The binder covered a surface of the ATPase component of a Paenibacillus ABC-type multidrug transport system where a largely hydrophobic helix face, neighbouring loops rich in proline and aromatic residues, and the exposed backbone of a strand come together.

Target sequence: MDPIVRLDQVTKRYSRKTVLSSVSLDLRPGQTVLLQGANGSGKSTLIQLIGGWIPPTSGRRLIRERQPLRIGYMPDRFPRLKFTSGEYLMHMGQIQGLPKEGLRKTIRELHTLLNLPAADIPLREMSKGMLQKVNFMQAILAEPDLLLLDEPLSGLDAASVPLLIGTLLGLKQREVAIVISAHEPELLQGVADRVIHVANASLAEPFADNRQDHDREGYERQMRILCRLSVTENEIFAPAEPGILDASVHQGLTQLTIHEAHVDRLLLLILQNGGSIIEVSRRGA

Starting minibinder, 64 residues: MEEVEKAIKQVLQFLKENGLDKPGAVPSEVYQKIYVKILEAAENGNADSMKLEIKDGEIIPRFR

Backbone model:
């Protein structure tokens, strides 16, 4: 499928700080991308760039042609307003052009779905977890094509997490593209198709333990290297070495599954460290 | 509350006139900031003076 949003070599700077430097990212329908990284690593800035709400310093944001793009957004902060959740959601639906007919029914259904039946208390009196549910409801209210969630599990109680995850899985099945930022992402690993680490103004997709889920569209672009190393692979390869999808050792032989774009570089690295190459082949041959 | 509701309706009309009443045309933070400013102006009896403008993709409420 064609991407619905592409970032093409995007840099974002604020004053003298470069938050993101020459990053590229494609988002596709039904794809769930988990952004990992410390608070302040640039995850929220990346979400805002994907949403098109801040301009890049350089590079481009490209959206799919000839189709409107409906974007839902759950920001990290949510003000404590005197409105009830029902009133707030009604206003949010109206300013996004949703017809008043049916909007009340949708709002009631969302409160039931996320187990928030006290719709008539003011937002300013809600717990953080309750506010996060309302914030999530407003993000999905308009049936988006692209859903951008900044720390969506923050403040939720344990009983609410499965409700939110179940809702995300349902949206994914409807081909909604989902981007989720989290600094402690353990509960979201089962939802994500891609995990991207945001650090040092860069994006990295670390070496994955589950290759099939991580690289489904790129499967035919995988190569296999069978080699003998004279030193341990920790002495040759960085943790999460770019291009290595899987590595195993059996009876003194090392087998690597790698992306084809990295074949020459990884072969050279092996040879430079005294290793010998036994076989290079395309996966599935 | 009636003053606040009038201002919210004014925001909706402004969004329609500018083609921004579609989901994701404006990030939800912007609506939340506008609501906060409307509430602050209403506490001073000044929400009826609101004028809206667009600057650098941002919707800015201004009051007398």
């Amino acid at each position: 499928m064609d991407p619905i949003v592409r970032l093409d070599q995007v840099t974002k700077r604020y004053s003298r700080k470069t938050v993101l430097s020459s990053v590229s990212l494609d988002l596709r329908p039904g794809q769930t991308v988990l952004l990992q990284g410390a608070n302040g690593s640039g995850k929220s800035t990346l979400i805002q760039l994907i949403g098109g709400w801040i301009p890049p310093t350089s590079g481009r944001r490209l959206i799919r042609e000839r189709q409107p793009l409906r974007i839902g957004y759950m920001p990290d902060r949510f003000p404590r307003l005197k409105f009830t959740s029902g009133e707030y959601l009604m206003h949010m639906g109206q300013i996004q052009g949703l017809p008043k007919e049916g909007l009340r029914k949708t709002i009631r259904e969302l409160h039931t779905l996320l187990n928030l039946p006290a719709a008539d208390i003011p937002l300013r009196e809600m717990s953080k977890g309750m506010l996060q549910k309302v914030n999530f409801m407003q993000a999905i209210l308009a049936e988006p094509d692209l859903l951008l969630l900044d720390e969506p599990l923050s403040g939720l109680d344990a009983a609410s997490v499965p409700l939110l995850i179940g809702t995300l899985l349902g949206l994914k099945q409807r081909e909604v593209a989902i981007v989720i930022s989290a600094h402690e992402p353990e509960l979201l690993q089962g939802v994500a198709d891609r995990v991207i680490h945001v650090a040092n103004a860069s994006l990295a997709e670390p070496f994955a333990d589950n290759r099939q889920d991580h690289d489904r569209e790129g499967y035919e672009r995988q190569m296999r290297i069978l080699c003998r190393l004279s030193v341990t692979e920790n002495e040759i390869f960085a943790p999460a070495e770019p291009g290595i999808l899987d590595a195993s050792v059996h009876q003194g032989l090392t087998q690597l599954t790698i992306h084809e774009a990295h074949v020459d570089r990884l072969l050279l690295l092996i040879l430079q460290n005294g290793g010998s190459i036994i076989e290079v082949s395309r996966r599935g041959a | 509350m009636e003053e606040v509701e009038k201002a919210i309706k004014q925001v909706l009309q402004f969004l329609k006139e500018n083609g921004l009443d579609k989901p994701g045309a404006v990030p939800s933070e912007v609506y939340q900031k506008i609501y906060v400013k409307i509430l602050e102006a209403a506490e001073n009896g000044n929400a009826d003076s609101m004028k809206l403008e667009i600057k650098d993709g941002e919707i800015i409420p201004r009051f007398r």

All structures and changes in binding described here were computed, and none was measured experimentally.

At the start, the binder's second helix laid Tyr31, Gln32 and Tyr35 across the target's helix and loops, while its first helix brought Ile8 against target His91. Between these helices, binder Pro23 and Gly24 formed backbone hydrogen bonds with target Ile71. Each design added binder mutations to the current lead, the best design up to that point, and they were carried forward only if it became the new lead.

## Design 1

L12M in the first helix, with P23Q and P27I in the following loop, was predicted to be severely damaging. Binder Leu12 had only grazed the target, but Pro23 had rested on target Arg70 and Ala142, and Pro27 on target Trp53 and Tyr73. The mutant could not be placed reliably. Prolines restrict the backbone, so losing both may have loosened the loop.

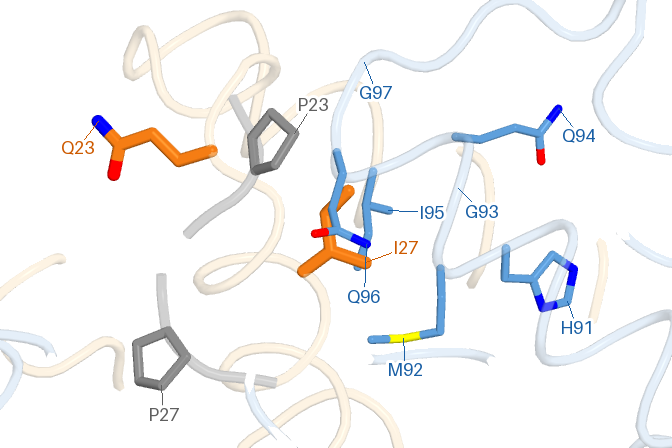
P23Q and P27I on the earlier pose, with old side chains gray, new ones orange and target His91 through Gly97 blue. The close-ups each come from a single predicted structure, whose polar contacts are dashed; the discussion ignores those that don't recur across predictions.

## Design 2

With L12R, S28A and R64K, predicted affinity increased greatly, and this design became the current lead. Binder Arg12 reached further than leucine, lying along target Ile95, Gln96 and Gly97 and hydrogen bonding to the Ile95 backbone. Arginine suits the end of a helix, where carbonyl groups are exposed. At the start of the binder's second helix, Ala28 traded serine's hydrogen bond to the target Tyr73 backbone for contact with Pro75. Binder position 64 made no lasting contact, so the other two mutations were the likelier contributors.

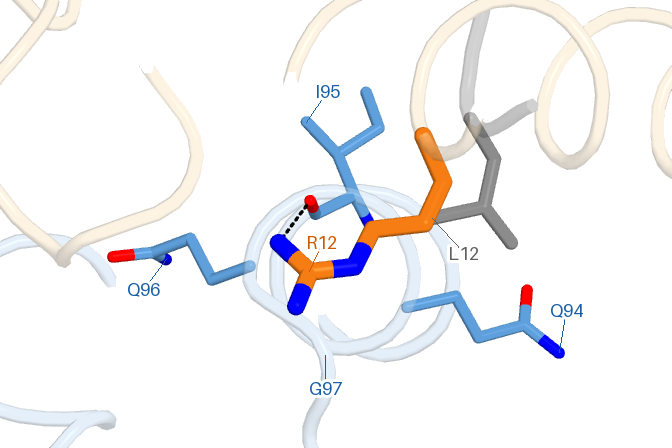
L12R beside target Gln94, Ile95, Gln96 and Gly97.

## Design 3

R12Q and Y35R together were expected to reduce affinity sharply. Binder Tyr35 had occupied a patch formed by target Leu81, Phe83, Tyr88, His91 and Met92. The binder now sat differently, with Arg35 meeting target Pro75 and Gln138, perhaps because the hydrophobic patch accommodated a charge poorly. Binder Gln12 bonded to target His91 in place of the Ile95 backbone.

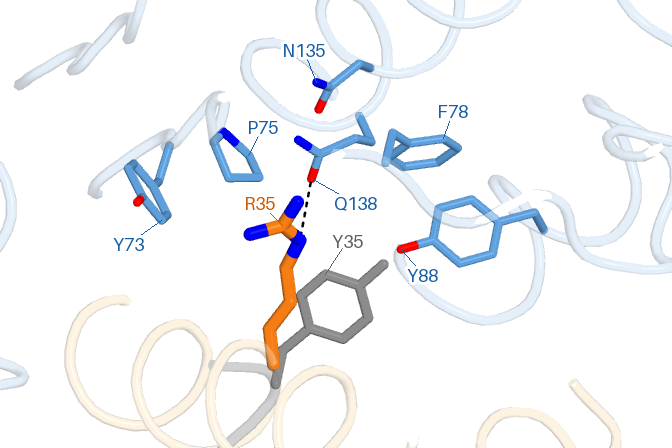
Y35R with target Pro75, Tyr88 and Gln138, the old binder overlaid on the new pose.

## Design 4

The modelled interface deteriorated badly with P27A and A28F, where the binder's loop enters its second helix. No dependable pose emerged. Alanine offers less surface than proline to target Trp53 and Tyr73, and phenylalanine may have been too bulky beside target Pro75.

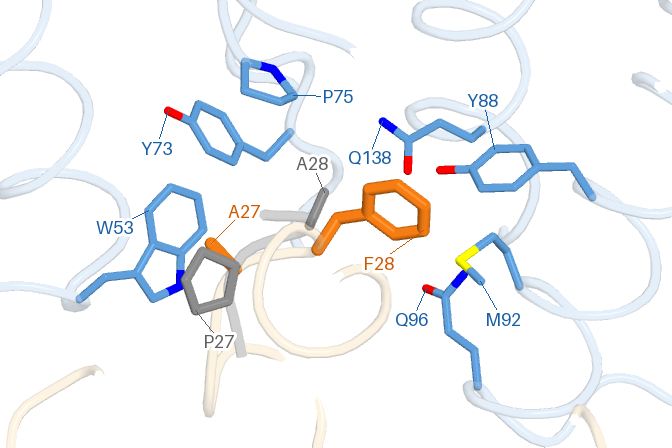
P27A and A28F on the earlier pose, with target Trp53, Tyr73 and Pro75.

## Design 5

Y35L and V36E, in the second helix, were predicted to be advantageous and entered the current lead. Binder Leu35 gave up tyrosine's hydrogen bond to target His91 but still nestled against Tyr88, His91 and Met92, suggesting that an aliphatic side chain sufficed. Binder Glu36 touched target Leu81, whereas valine had touched Pro79. Nearby, binder Val4, Tyr31 and Leu39 gained contacts with target His91, Met92 and Lys82, respectively.

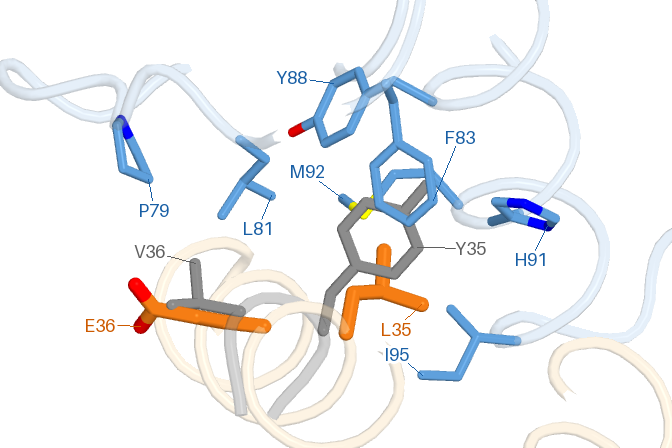
Y35L and V36E among target Pro79, Leu81, Tyr88, His91 and Met92.

## Design 6

I8T and Y31N, one in each helix, were predicted to be very harmful. Binder Ile8 had covered target His91, Gln94 and Ile95, and binder Tyr31 had covered target Met92, Ile95 and Gln96. No convincing complex formed, plausibly because both replacements were too short and polar for this helix face.

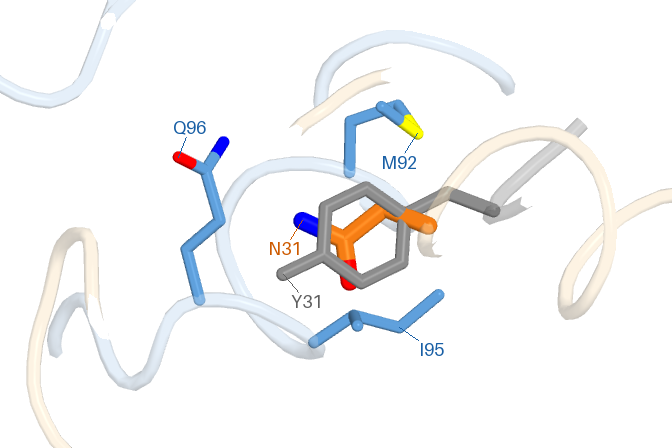
Y31N with target Met92, Ile95 and Gln96.

## Design 7

Predicted affinity decreased steeply with I8F and D21T. The binder's placement became uncertain, leaving no new contacts to interpret. Its loop residue Asp21 had merely brushed target Gln96, so a rigid ring at binder position 8, crowding the target helix, seemed the likelier cause.

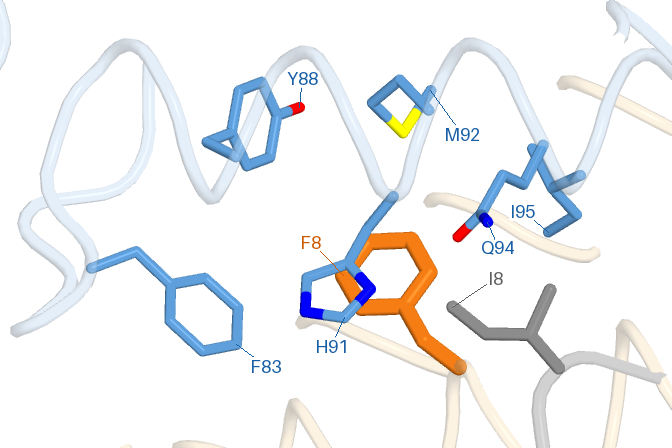
I8F with target His91, Gln94 and Ile95.

## Design 8

Pairing I8M with E29I was predicted to be highly damaging. Binder Met8 kept target His91 but lost Gln94 and Ile95, and neighbouring binder Arg12 lost its hydrogen bond. In the second helix, Ile29 leaned on target Trp53 and Tyr73, whereas glutamate had spanned Tyr73 and Pro75. Isoleucine's shape may have mattered at position 8, although every replacement came with another mutation.

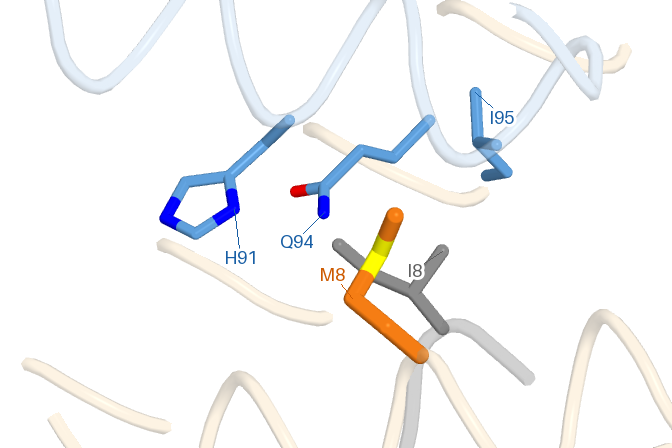
I8M beside target His91, Gln94 and Ile95.

## Design 9

P23Q, A25L and E36D were expected to reduce affinity greatly. The binder shifted, its Gln23 only skimmed target Arg70, and its loop lost the backbone hydrogen bonds to target Ile71 and Trp53. Neither binder Leu25 nor the shortened Asp36 held a contact. This again suggested that Pro23 shaped the loop for pairing with the target strand.

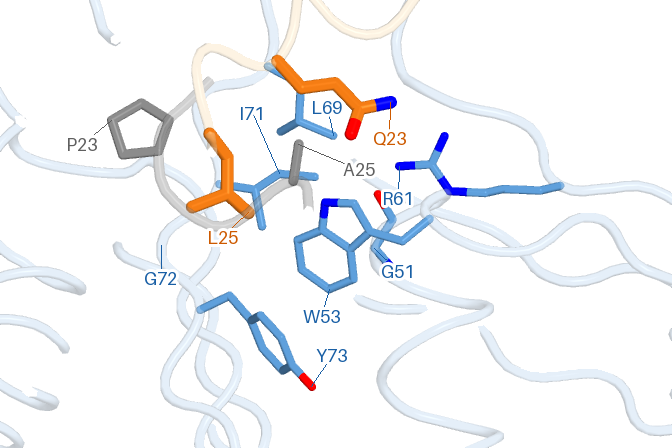
P23Q and A25L with target Trp53, Ile71 and Tyr73, the old binder overlaid on the new pose.

## Design 10

After the helix mutations E5Y, Y31M and E36M, the modelled interface deteriorated markedly. Binder position 5 exchanged a salt bridge with target Lys100 for contact with Phe83, and binder Met31 failed to reach target Met92. The pose differed, taking binder position 36 from target Leu81 to Trp53 and Tyr73. Replacing two charges with hydrophobic groups may have encouraged this rearrangement.

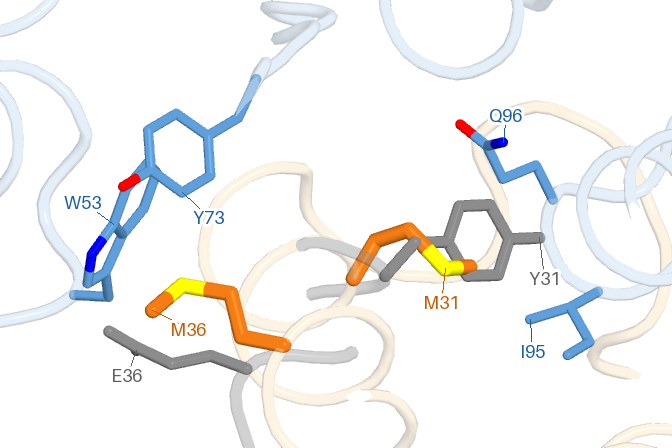
Y31M and E36M with target Trp53, Tyr73, Ile95 and Gln96, the old binder overlaid on the new pose.

## Design 11

A28E and L39F, both in the second helix, were predicted to be harmful. Binder Phe39 kept leucine's partners, target Lys82 and Phe83. Binder Glu28 left target Pro75 for Tyr73, Met92 and Gln138, hydrogen bonding to the Tyr73 backbone, while the first helix lost some contact. Partly burying a carboxylate may have cost more than the bond returned.

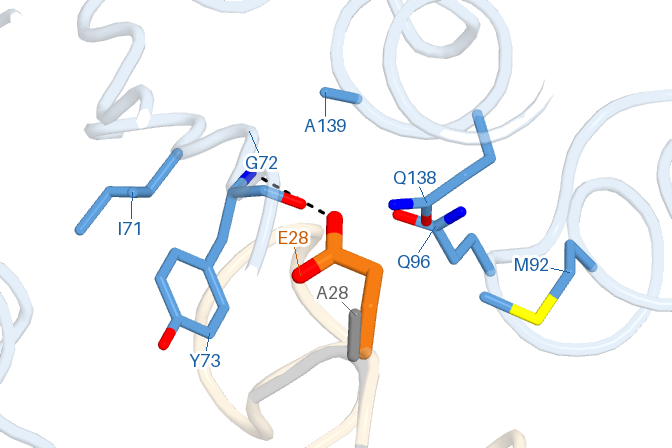
A28E among target Tyr73, Met92 and Gln138.

## Design 12

Predicted affinity decreased with A25V, A28D and E43D. Binder Val25 made no stable contact, and Asp43 preserved the salt bridge to target Lys82. Binder Asp28 bonded to the target Tyr73 backbone, but the pose shifted and binder Pro23 lost its bond to target Ile71. Like glutamate, aspartate appeared to fit position 28 less well than alanine.

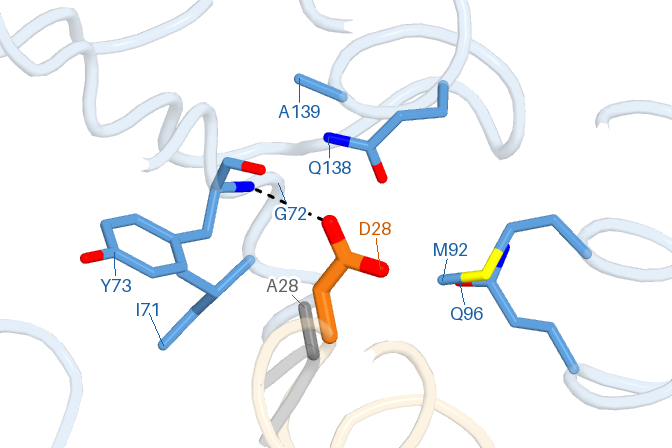
A28D with target Ile71, Gly72 and Tyr73, the old binder overlaid on the new pose.

## Design 13

The modelled interface improved with L39A and P61A, and both joined the current lead. Binder Ala39 retained target Phe83 but released Lys82, and binder Gln32 picked up target Phe78. Position 61, in the binder's second strand, had no persistent contact before or after. The contacts did not readily explain the gain, though alanine restores a backbone NH that could benefit a strand.

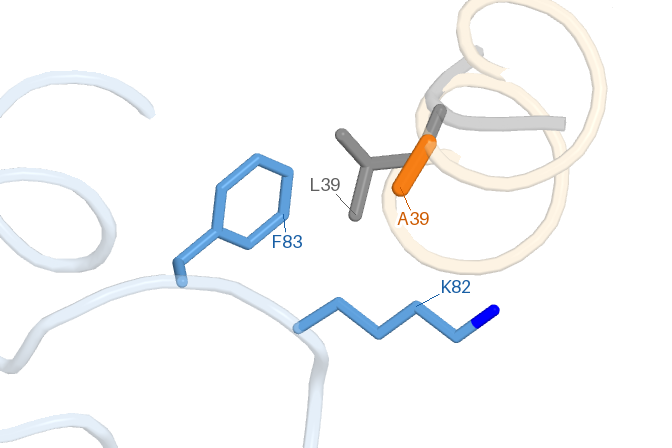
L39A beside target Lys82 and Phe83.

## Design 14

E29R with R62T was expected to reduce affinity. Binder Arg29 hydrogen bonded to target Gln48 and Tyr73, whereas glutamate had lain against Tyr73 and Pro75. The binder's strand position 62 remained outside the interface, and its Val11 lost target Ile95. The new polar bonds may not have repaid the lost packing.

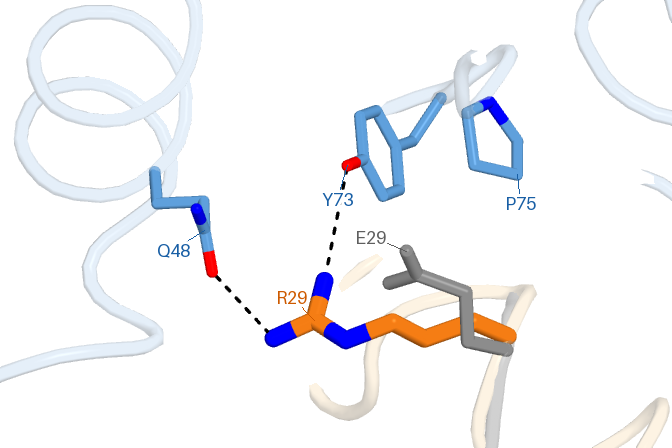
E29R with target Gln48, Tyr73 and Pro75.

## Design 15

E29R, Q32L and A47L were predicted to be tolerated, with too little change to displace the current lead. Binder Arg29 lay on target Trp53 and Tyr73 and bonded to the Trp53 backbone. Binder Leu32 abandoned glutamine's hydrogen bond to target Tyr88 and settled against Tyr73, Pro75, Met92 and Gln138, while binder Leu47 found no partner. The new packing may have offset the hydrogen bonds that the binder's loop lost as the pose shifted.

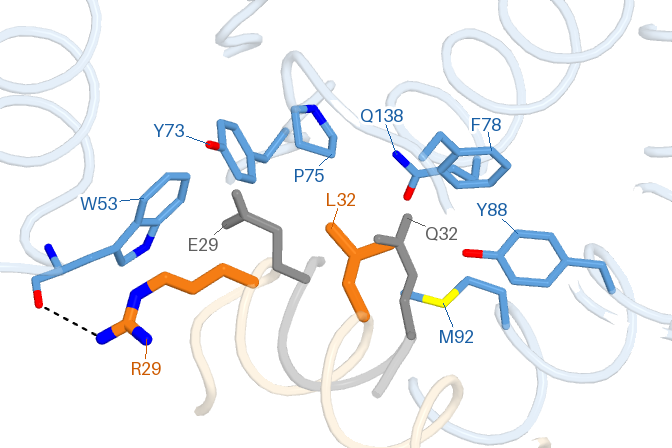
Q32L and E29R among target Trp53, Tyr73, Pro75, Tyr88 and Met92.

## Design 16

Combining E29R with I34L was predicted to be damaging. Binder Arg29 again engaged target Trp53 and Tyr73, and Leu34 came just within reach of target Ile95. Meanwhile, binder Gln32 lost target Phe78 and binder Leu35 lost target Ile95, suggesting a less snug second helix.

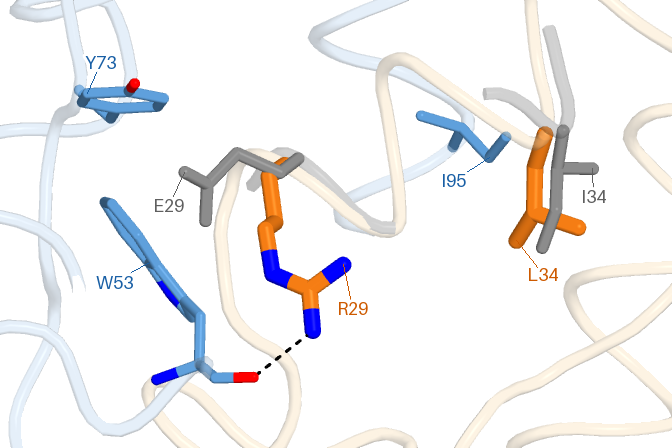
E29R and I34L with target Trp53, Tyr73 and Ile95, the old binder overlaid on the new pose.

## Design 17

G24K, L35I and A39L brought a large decrease in predicted affinity, and no trustworthy pose was found. Binder Gly24 had bonded through its backbone to target Trp53 and Ile71, possibly in a conformation difficult for lysine. Isoleucine branches nearer the backbone than leucine and may have fitted poorly against target Tyr88 and Met92. A39L reversed an earlier mutation, and the three effects could not be separated.

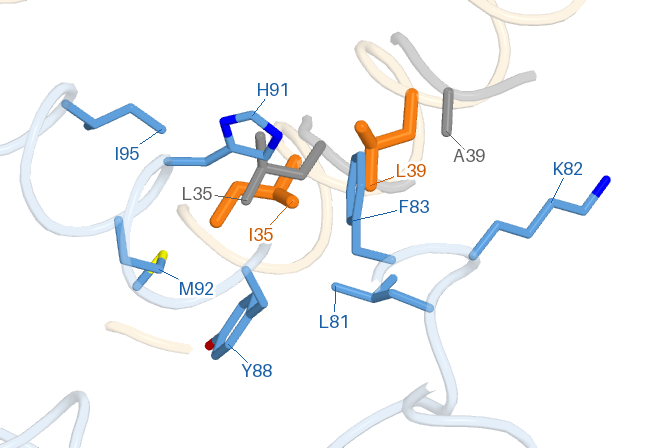
L35I and A39L on the earlier pose, with target Lys82, Phe83, Tyr88 and Met92.

Design 13 was the best overall, with a modelled interface far better than that of the starting binder. It carried L12R, S28A, Y35L, V36E, L39A, P61A and R64K.

Final sequence: MEEVEKAIKQVRQFLKENGLDKPGAVPAEVYQKILEKIAEAAENGNADSMKLEIKDGEIIARFK

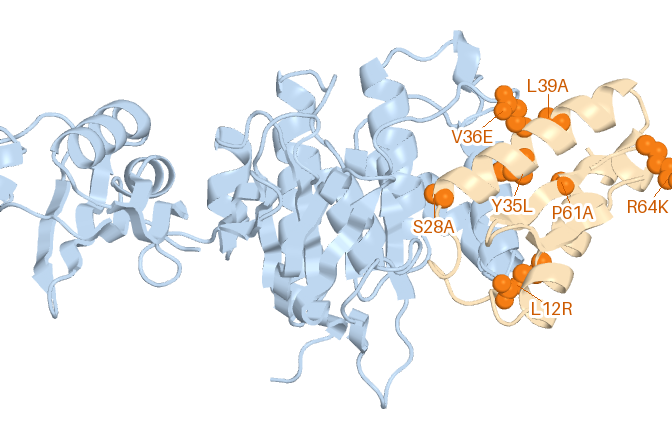
The final complex, with the target pale blue, the binder pale orange and side chains that differ from the start as orange spheres.

The predictions favored a binder that covered the target helix from Tyr88 to Ile95 with closely fitted hydrophobic side chains: branched Ile8, aromatic Tyr31 and aliphatic Leu35. Around them, binder Arg12 bonded to the target Ile95 backbone, binder Gln32 bonded to target Tyr88, and binder Glu5 and Glu43 formed salt bridges with target Lys100 and Lys82. They also favored keeping the binder's Pro23, Gly24 and Pro27 against the target strand, with small side chains at positions 28 and 39.

Because mutations always came in groups, the lessons for single positions remained inferences. On that evidence, the changes to avoid were replacing the loop's prolines or glycine, reshaping Ile8 or Tyr31, placing bulk or negative charge at position 28, and introducing arginine at position 35.